Engineer: What is the starting design, and how does it sit? These are the sequences.

The target, 30S ribosomal protein S6 from Treponema pectinovorum: MRKYELMTIFPIEEDKFKTASDAVRAVLAKFGATVDKEESYGDRDLTYVINKNKRGRFLLLTVSANPAKISEIETQLKLTNNLLKWLFVKIEDEKNN

The starting antibody Fv: VH: QVQLQQSGAELVKPGASVKLSCKASGYTDKFTIYQWVKQRPGQGLEWIGEIFDFFAQDNYNQKFKGKATLTVDTSSSTAYMQLSSLTSEDSAVYYCANPRSSEIYWGQGTTLTVSS VL: DVVMTQTPLSLPVSLGDQASISCRSSQSVLSSSGYRYLHWYLQKPGQSPKLLIYKHDQTISGVPDRFSGSGSGTDFTLKISRVEAEDLGVYFCSQELGDPYTFGGGTKLEIK

Co-folded model of the target and the binder:
């Protein structure tokens, strides 16, 4: 199990945000990943329109996941409705003191 | 302990360019957002734009396109704003900020003086 | 641009008084998600601004409960139930829905 940061971007409409963010958590759980921390980065304008969205809701997830499962998680995230954009970044222990 | 440290005051001539910096320290997260705000004496606050570390994501106030160029160096956790073709109207205190819904960290500001 | 108009420009008070600051936007700051993207900041002399209220009525962590925000449509109010010396400074509203994001002109809270 390794730690990752997963930035996710959703529509700002509450029903779309709730449905899509719940789907992301379900994908993570399906592959044995746990969400250790969630932090809202708020609603922000996007540099370009994504699926008819001018603004996005940014949610940072700190995730513990099996590195061997990351590719499968990414495949399922690509299929997740109303997940506008996402990025995994691996956390290195030396940067966390 | 999270801090945004801005570069020191600048005195420059009209027509020149200047590059202001904003160094983030004490962050544990890899994703950082830098906003830039201009404050002239007696004229309030103007939002210049924002840039994301690790994303190809930026937003500019249209008024500052062509005047300000925002960049970030991920390896040094430092954001930069270059101001070009300086005039006396560019004399101001410039702030960087890291906006989060639960906490906002602001730099101490950089005073830019453009004088002939 | 969305114009943010604050009143009053200066608000002299005694310690312990209630203070009320008004902010009016030239257009709605209500998003399709139902949130009003109107924020309140305090800038103390020689310091950078600090966020007090997010999305018109959400108090930021560490901000005393004597601060509250309210409003609807285009009219918003920041209230301080009992002014303390640490509350002195200039208060700004801002909007983060219209492009570009804009700030009010400020209200100076000062002791009589």
């Amino acid at each position: 199990m390794r730690k990752y940061e997963l930035m996710t971007i959703f529509p700002i409409e509450e029903d779309k945000f709730k449905t899509a963010s719940d789907a992301v958590r379900a994908v993570l759980a399906k592959f044995g990943a746990t969400v250790d921390k969630e932090e809202s980065y708020g609603d922000r304008d996007l540099t370009y329109v994504i699926n008819k969205n001018k603004r996005g809701r940014f949610l940072l997830l700190t995730v513990s996941a099996n590195p061997a499962k990351i590719s499968e998680i990414e495949t399922q995230l690509k299929l997740t409705n109303n997940l506008l954009k996402w990025l995994f970044v691996k956390i290195e222990d030396e940067k966390n003191n | 302990q999270v801090q945004l440290q801005q570069s020191g005051a600048e005195l420059v001539k009209p027509g020149a360019s200047v590059k202001l910096s904003c160094k983030a320290s004490g962050y544990t997260d890899k994703f950082t957002i830098y906003q830039w705000v201009k404050q002239r004496p007696g004229q309030g606050l103007e939002w210049i734009g924002e840039i994301f570390d690790f994303f190809a994501q930026d937003n500019y106030n249209q008024k500052f396109k062509g005047k300000a160029t925002l960049t970030v160096d991920t390896s040094s956790s430092t954001a930069y704003m270059q101001l070009s073709s300086l005039t006396s109207e560019d004399s101001a205190v410039y702030y960087c900020a890291n906006p989060r819904s639960s906490e906002i960290y602001w730099g101490q500001g950089t005073t830019l003086t453009v004088s002939s | 641009d969305v114009v943010m108009t604050q009143t009053p420009l200066s608000l002299p008070v005694s310690l312990g008084d209630q203070a009320s600051i008004s902010c009016r936007s030239s257009q709605s700051v209500l998003s399709s998600s139902g949130y009003r993207y109107l924020h309140w900041y305090l800038q103390k002399p020689g310091q950078s601004p600090k966020l007090l209220i997010y999305k018109h009525d959400q108090t930021i962590s560490g901000v005393p409960d004597r601060f509250s925000g309210s409003g609807s449509g285009t009219d918003f109010t920041l209230k301080i139930s009992r002014v303390e010396a640490e509350d002195l400074g200039v208060y700004f509203c801002s909007q983060e829905l219209g492009d570009p994001y804009t700030f009010g002109g400020g209200t100076k809270l000062e002791i009589k």

Analyst: Every structure and binding outcome here comes from computation, not experiment. Numbering is sequential along each chain; antibody residues carry VH or VL, and unprefixed ones are the target's.

CDR-H1 and CDR-H2 lie against the target's strands. VH Phe31 rests on Glu5, Met7, Leu60, Leu87 and Val89, and VH Phe55 on Met7, Ile9, Lys85 and Leu87. Salt bridges join VH Glu50 to Arg44 and VH Arg100 to Glu39.

Engineer: What does VH Arg100Asn do?

Analyst: It is predicted to be deleterious. This CDR-H3 arginine pairs with Glu39 and hydrogen-bonds to Tyr41. Asparagine is shorter and uncharged, so it probably cannot replace those links, though the variant has no reliable placement to inspect.

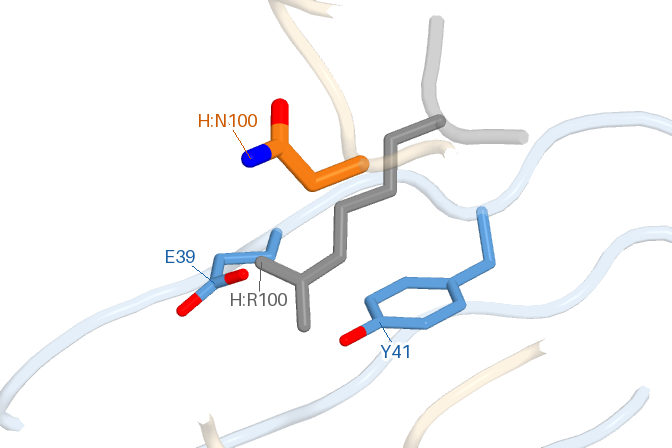
VH Arg100Asn near Glu39 and Tyr41, with the old side chain gray, the new one orange and target residues blue. Here and below, any dashes link polar atoms that lie close in one sampled model; the description keeps to bonds found in a majority of the models.

Engineer: And VH Asn59Tyr, in CDR-H2?

Analyst: Predicted affinity is far lower than the start's. The asparagine only grazes Asp45, and with tyrosine the binding mode is uncertain. The ring may be too bulky, but the contacts don't settle it.

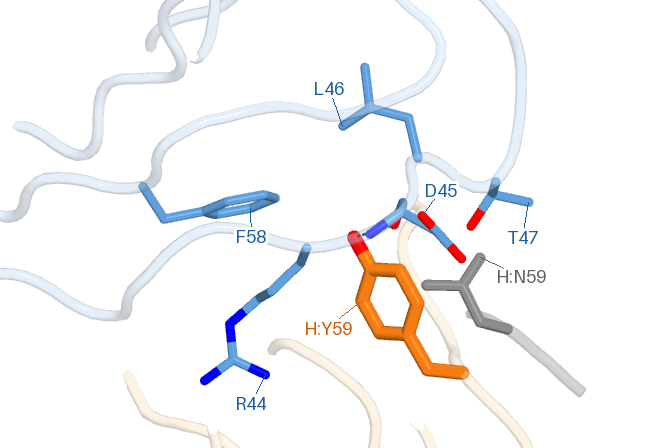
VH Asn59Tyr near Arg44, Asp45, Leu46 and Thr47.

Engineer: How about VH Ile33Gln + VH Phe55Thr + VL Ser33Tyr?

Analyst: That is expected to hurt badly, and yields no convincing complex. Polar side chains replace VH Ile33 against Tyr41 and VH Phe55 on the hydrophobic strand surface, while a large ring replaces a serine that brushes Glu14 and Arg57. Lost packing is plausible, but no single substitution can be blamed.

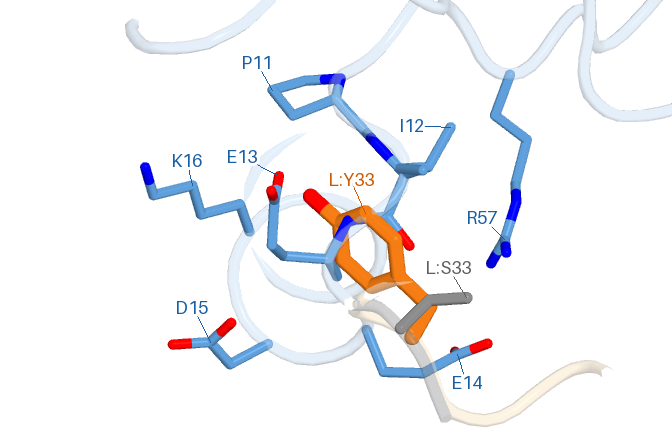
VL Ser33Tyr near Glu14 and Arg57, with the variant laid onto the earlier pose.

Engineer: What about VH Phe31Tyr + VH Ser101Ile?

Analyst: The pair is predicted to be strongly deleterious, leaving the fit unresolved. Tyrosine adds a hydroxyl that may be costly to bury among Met7, Leu60 and Leu87. Isoleucine also adds bulk where the serine just reaches Ser40.

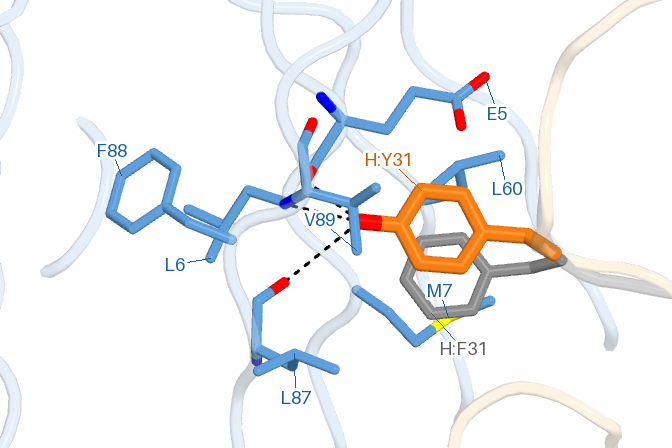
VH Phe31Tyr among Met7, Leu60, Leu87 and Val89.

Engineer: And VH Glu50Gln + VH Ser101Asn?

Analyst: Predicted affinity is lower. Neutral glutamine gives up the Arg44 salt bridge, and VH Gln57 loses its hydrogen bond to the Asp45 backbone. VL Glu96 picks up Arg44, and VH Asn101 meets Glu39 and bonds to the Ser40 backbone, but these gains apparently fall short.

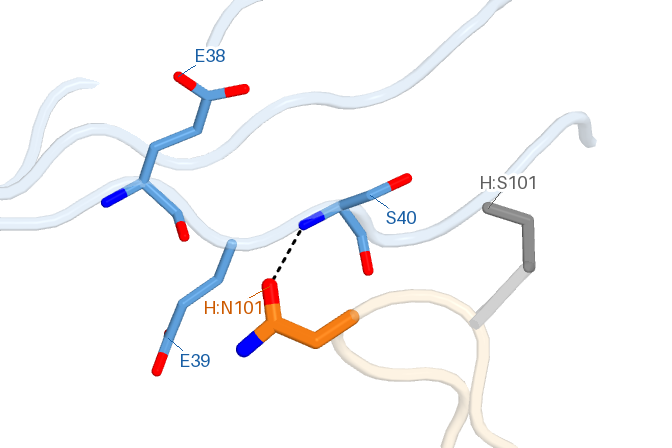
VH Ser101Asn beside Glu38, Glu39 and Ser40, with the old binder laid onto the new pose.

Engineer: What comes of VH Lys30His + VH Phe55Asp + VH Arg100Lys?

Analyst: A large drop in predicted affinity, with no dependable structure. VH Lys30 normally contacts Glu5 and Val89, and VH Arg100 holds Glu39. Putting a carboxylate against Met7, Ile9 and Leu87 looks especially costly, although this variant doesn't isolate it.

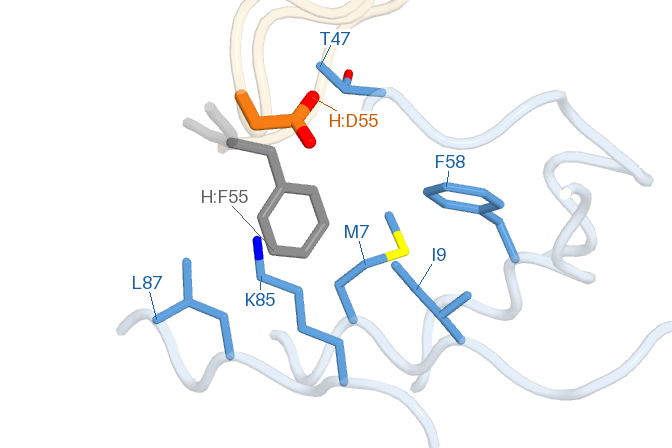
VH Phe55Asp near Met7, Ile9, Lys85 and Leu87.

Engineer: And VL Gly98Asn, in CDR-L3?

Analyst: It is predicted to be beneficial, giving a new best design so far. Neither residue makes lasting contact with the target, but VH Phe52 gains packing against Met7 and VH Ser101 a hydrogen bond to Glu39. The effect seems indirect, perhaps because replacing glycine restricts the loop.

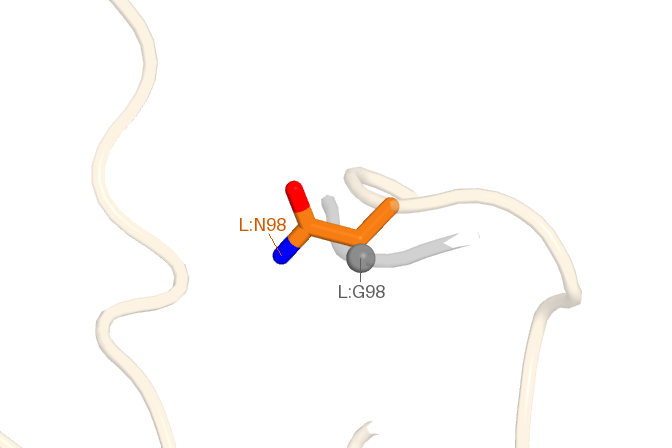
VL Gly98Asn, with the old binder laid onto the new pose and no target residue near enough to draw.

Engineer: From there, what does VH Lys30Tyr + VH Phe31Tyr + VL Tyr37His do?

Analyst: It is expected to hurt greatly, and the antibody cannot be placed reliably. Both original VH residues bond to Glu5 through their backbones and lean on Val89, whereas VL Tyr37 only skims Gly42. Adjacent tyrosines may crowd that CDR-H1 anchor.

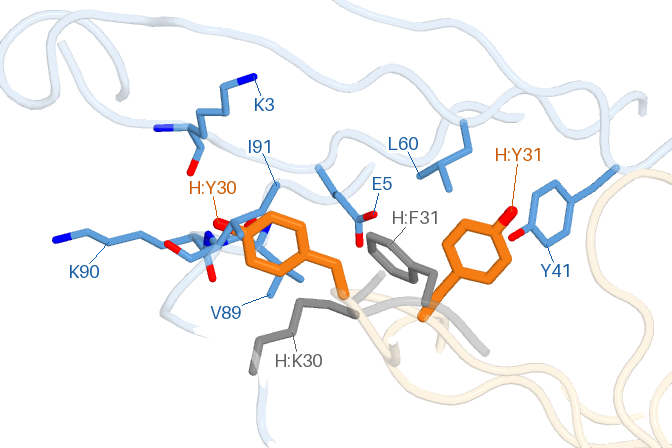
VH Lys30Tyr + VH Phe31Tyr near Glu5, Tyr41 and Val89, with the variant laid onto the earlier pose.

Engineer: And VH Phe55Arg + VL Ser32Asp?

Analyst: Predicted affinity falls sharply, with no clear binding mode. A charge replaces the ring lying on Met7, Ile9, Phe58 and Leu87, and CDR-L1 loses a serine that hydrogen-bonds to Arg57. Aspartate might suit Arg57, so the lost ring is the likelier cause.

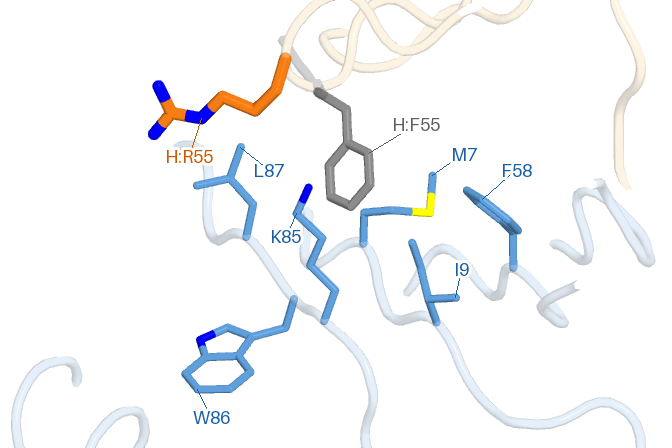
VH Phe55Arg near Met7, Ile9, Phe58 and Leu87.

Engineer: How does VH Phe31Ile + VL Tyr37Thr fare?

Analyst: It is expected to help, and both substitutions carry forward. Isoleucine stays hydrophobic, keeping Met7, Leu60, Val89 and the backbone bond to Glu5, though it no longer reaches Leu87. The threonine has no persistent target partner, while VL Asp99 gains a hydrogen bond to the Asp45 backbone.

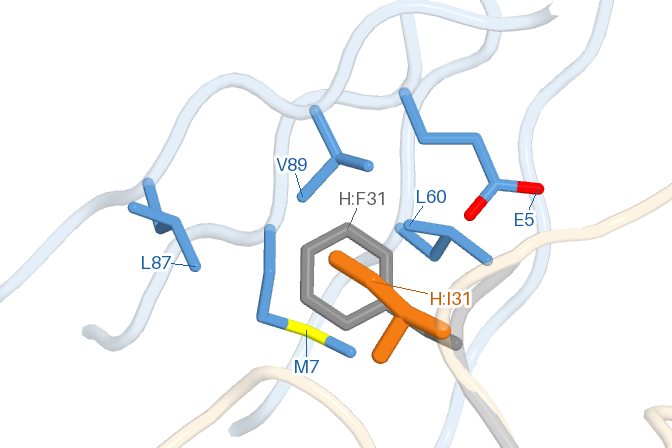
VH Phe31Ile among Glu5, Met7, Leu60, Leu87 and Val89.

Engineer: What about the reversal alone, VH Ile31Phe?

Analyst: It is predicted to be deleterious. The ring regains Leu87 and the backbone bond moves from Glu5 to Tyr41, but VL Asp99 loses its bond to Asp45. In this background isoleucine is favored despite its smaller footprint.

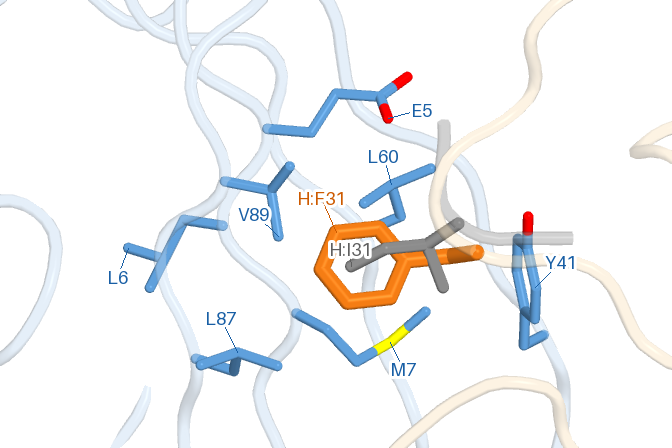
VH Ile31Phe near Glu5, Met7, Tyr41 and Leu87.

Engineer: And VH Phe55Lys + VH Arg100Lys + VH Ser101Asn?

Analyst: Predicted affinity is much lower. VH Lys55 merely grazes Lys85, abandoning the ring's hydrophobic contacts. VH Lys100 pairs with Glu5 instead of Glu39, and VH Lys30 loses its backbone bond to Glu5. A new backbone bond from VH Asn101 to Glu39 seems poor compensation.

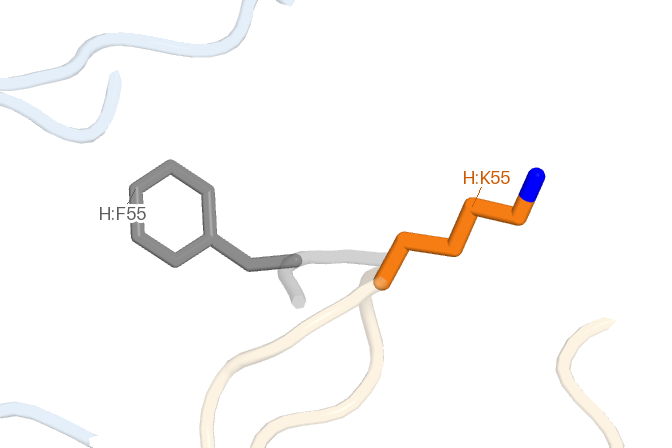
VH Phe55Lys, with the old binder laid onto the new pose and no target residue within drawing range.

Engineer: What does VH Asp29Ser + VL Glu96Asp give?

Analyst: It is predicted to be neutral and isn't kept. Serine removes a negative charge near Glu5 and Glu39 but hardly contacts Glu5, and neither VL side chain engages the target steadily. VH Phe52 gains Tyr41 while VL Asp99 loses its Asp45 bond, so the effects may cancel.

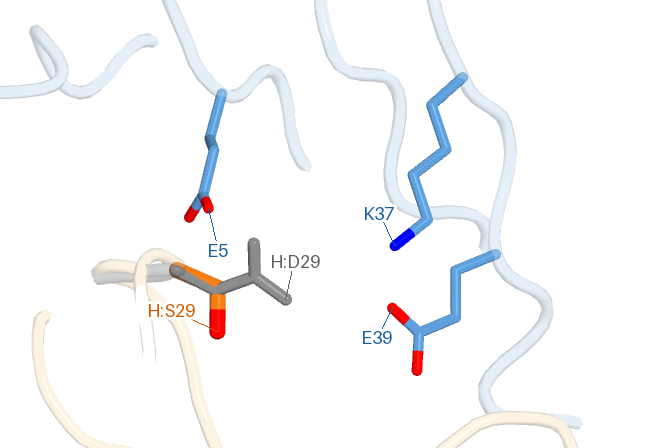
VH Asp29Ser near Glu5, Lys37 and Glu39.

Engineer: And VH Asp29Ser + VH Ile31Phe + VH Phe52Leu?

Analyst: Predicted affinity is higher, making this the best design so far. VH Ser29 now hydrogen-bonds to Glu5 and Tyr41, where aspartate faced like charges, and VH Phe31 reaches Leu87 again. VH Leu52 keeps Phe58 but releases Met7 and Arg44. VH Ile33 gains Arg44 and VH Phe55 gains Trp86, although VL hydrogen bonds to Arg44 and Asp45 disappear.

The first two substitutions bring no gain in earlier variants, so the smaller leucine may let them settle differently. It never appears alone, however, so the credit belongs to the combination.

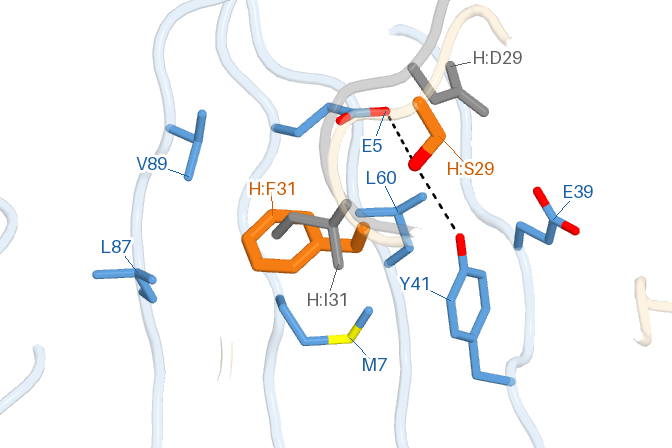
VH Asp29Ser + VH Ile31Phe near Glu5, Met7, Tyr41 and Leu87.

Engineer: On that design, what about VH Phe55Leu + VL Asp99Gly?

Analyst: Predicted affinity is about the same, so neither is adopted. Leucine holds Met7, Lys85 and Leu87 but loses Ile9, Phe58 and Trp86. Glycine removes both packing and a like charge at Asp45. A smaller hydrophobe seems tolerable, though relieved repulsion could be masking a cost.

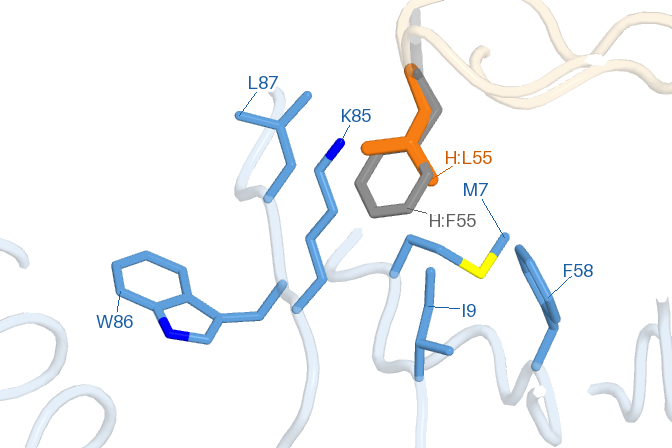
VH Phe55Leu near Met7, Ile9, Phe58 and Leu87.

Engineer: And VH Leu52Pro + VH Asn59Tyr + VL Ser33Gly?

Analyst: That is predicted to be highly deleterious. Proline loses Phe58, tyrosine finds no stable partner, and glycine drops the serine's hydrogen bonds to Glu14 and Arg57. The antibody shifts, taking VH Phe55 off Met7 and VH Ser29 off Tyr41. Proline may distort CDR-H2, but the tyrosine is already unfavorable alone in the starting design.

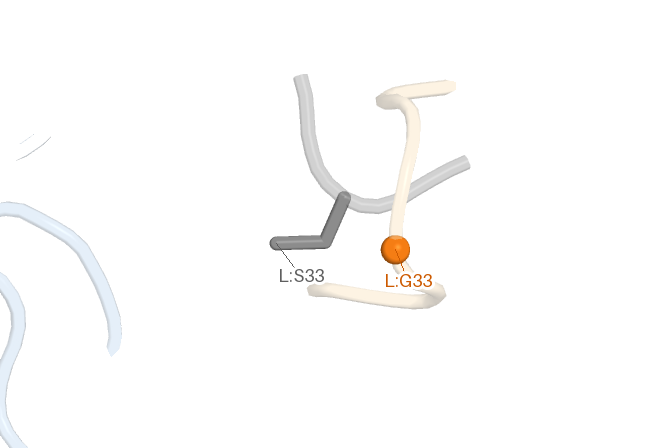
VL Ser33Gly, with the old binder laid onto the new pose and no target residue close enough to show.

Engineer: How about VH Ile33Gln + VH Ser101Tyr?

Analyst: It is expected to hurt severely. Glutamine keeps Tyr41 and swaps packing for a hydrogen bond at Arg44. Tyrosine engages Lys37, Glu39 and Thr62, far more than the serine does. Yet the antibody moves, again breaking the links from VH Ser29 to Tyr41 and VH Phe55 to Met7, so the local gains probably cost the wider fit.

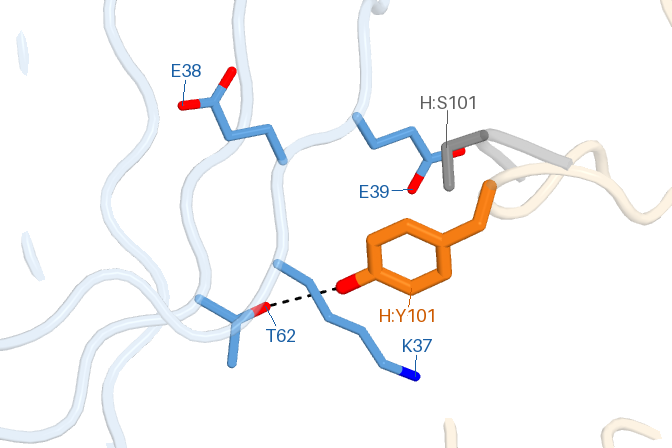
VH Ser101Tyr near Lys37, Glu39 and Thr62, with the old binder laid onto the new pose.

Engineer: And VL Pro100Arg?

Analyst: Predicted affinity is far lower. The proline has no lasting target contact, and arginine adds a salt bridge to Asp45. However, VL Ser32 loses its hydrogen bond to Ile12, VL Leu97 its bond to Arg55, and VL Asp99 moves from Asp45 to Arg44. The proline may hold CDR-L3 in a shape that supports those contacts.

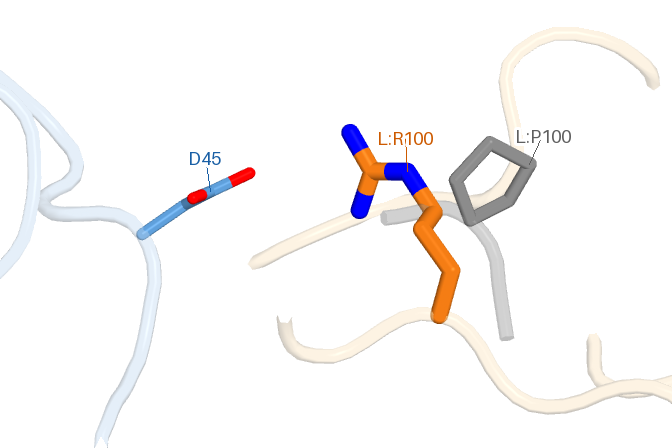
VL Pro100Arg beside Asp45.

Engineer: Which design is best overall?

Analyst: The one carrying VH Asp29Ser + VH Phe52Leu + VL Tyr37Thr + VL Gly98Asn, with VH Phe31 restored. Its interface is modelled confidently, and its predicted affinity is far higher than the start's.

Its sequences: VH: QVQLQQSGAELVKPGASVKLSCKASGYTSKFTIYQWVKQRPGQGLEWIGEILDFFAQDNYNQKFKGKATLTVDTSSSTAYMQLSSLTSEDSAVYYCANPRSSEIYWGQGTTLTVSS VL: DVVMTQTPLSLPVSLGDQASISCRSSQSVLSSSGYRTLHWYLQKPGQSPKLLIYKHDQTISGVPDRFSGSGSGTDFTLKISRVEAEDLGVYFCSQELNDPYTFGGGTKLEIK

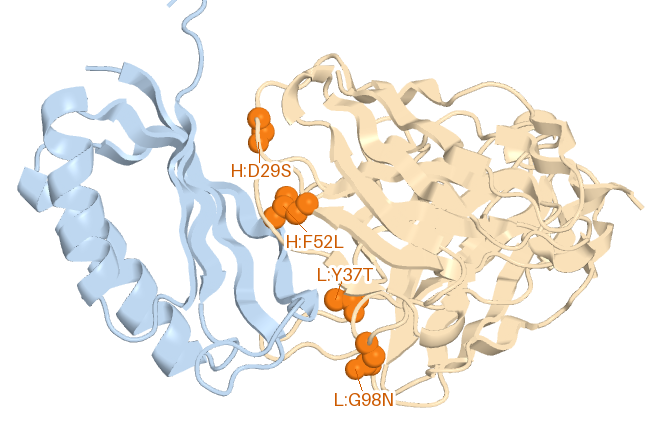
The whole final complex, with the target pale blue, the binder pale orange and side chains that differ from the start as orange spheres.

Engineer: So what does this target want from a binder?

Analyst: The predictions favor hydrophobic side chains on the strand surface around Met7, Phe58, Leu60, Leu87 and Val89. That means phenylalanine or isoleucine at VH 31, depending on its neighbours, and phenylalanine or possibly leucine at VH 55. Leucine at VH 52 is favored together with VH Phe31 and a small, uncharged VH Ser29 beside Glu5.

Around that core, they favor keeping VH Ile33 on Tyr41, VH Glu50 opposite Arg44, VH Arg100 opposite Glu39, and VL Ser32 and VL Ser33 by Arg57. VL Asn98 and VL Pro100 appear to matter indirectly.

They disfavor tyrosine at VH 59 and, though only seen in combinations, polar or charged residues at VH 55, tyrosine at VH 31 and bulk at VH 101. A new salt bridge or hydrogen bond is not expected to help when it displaces the contacts around it.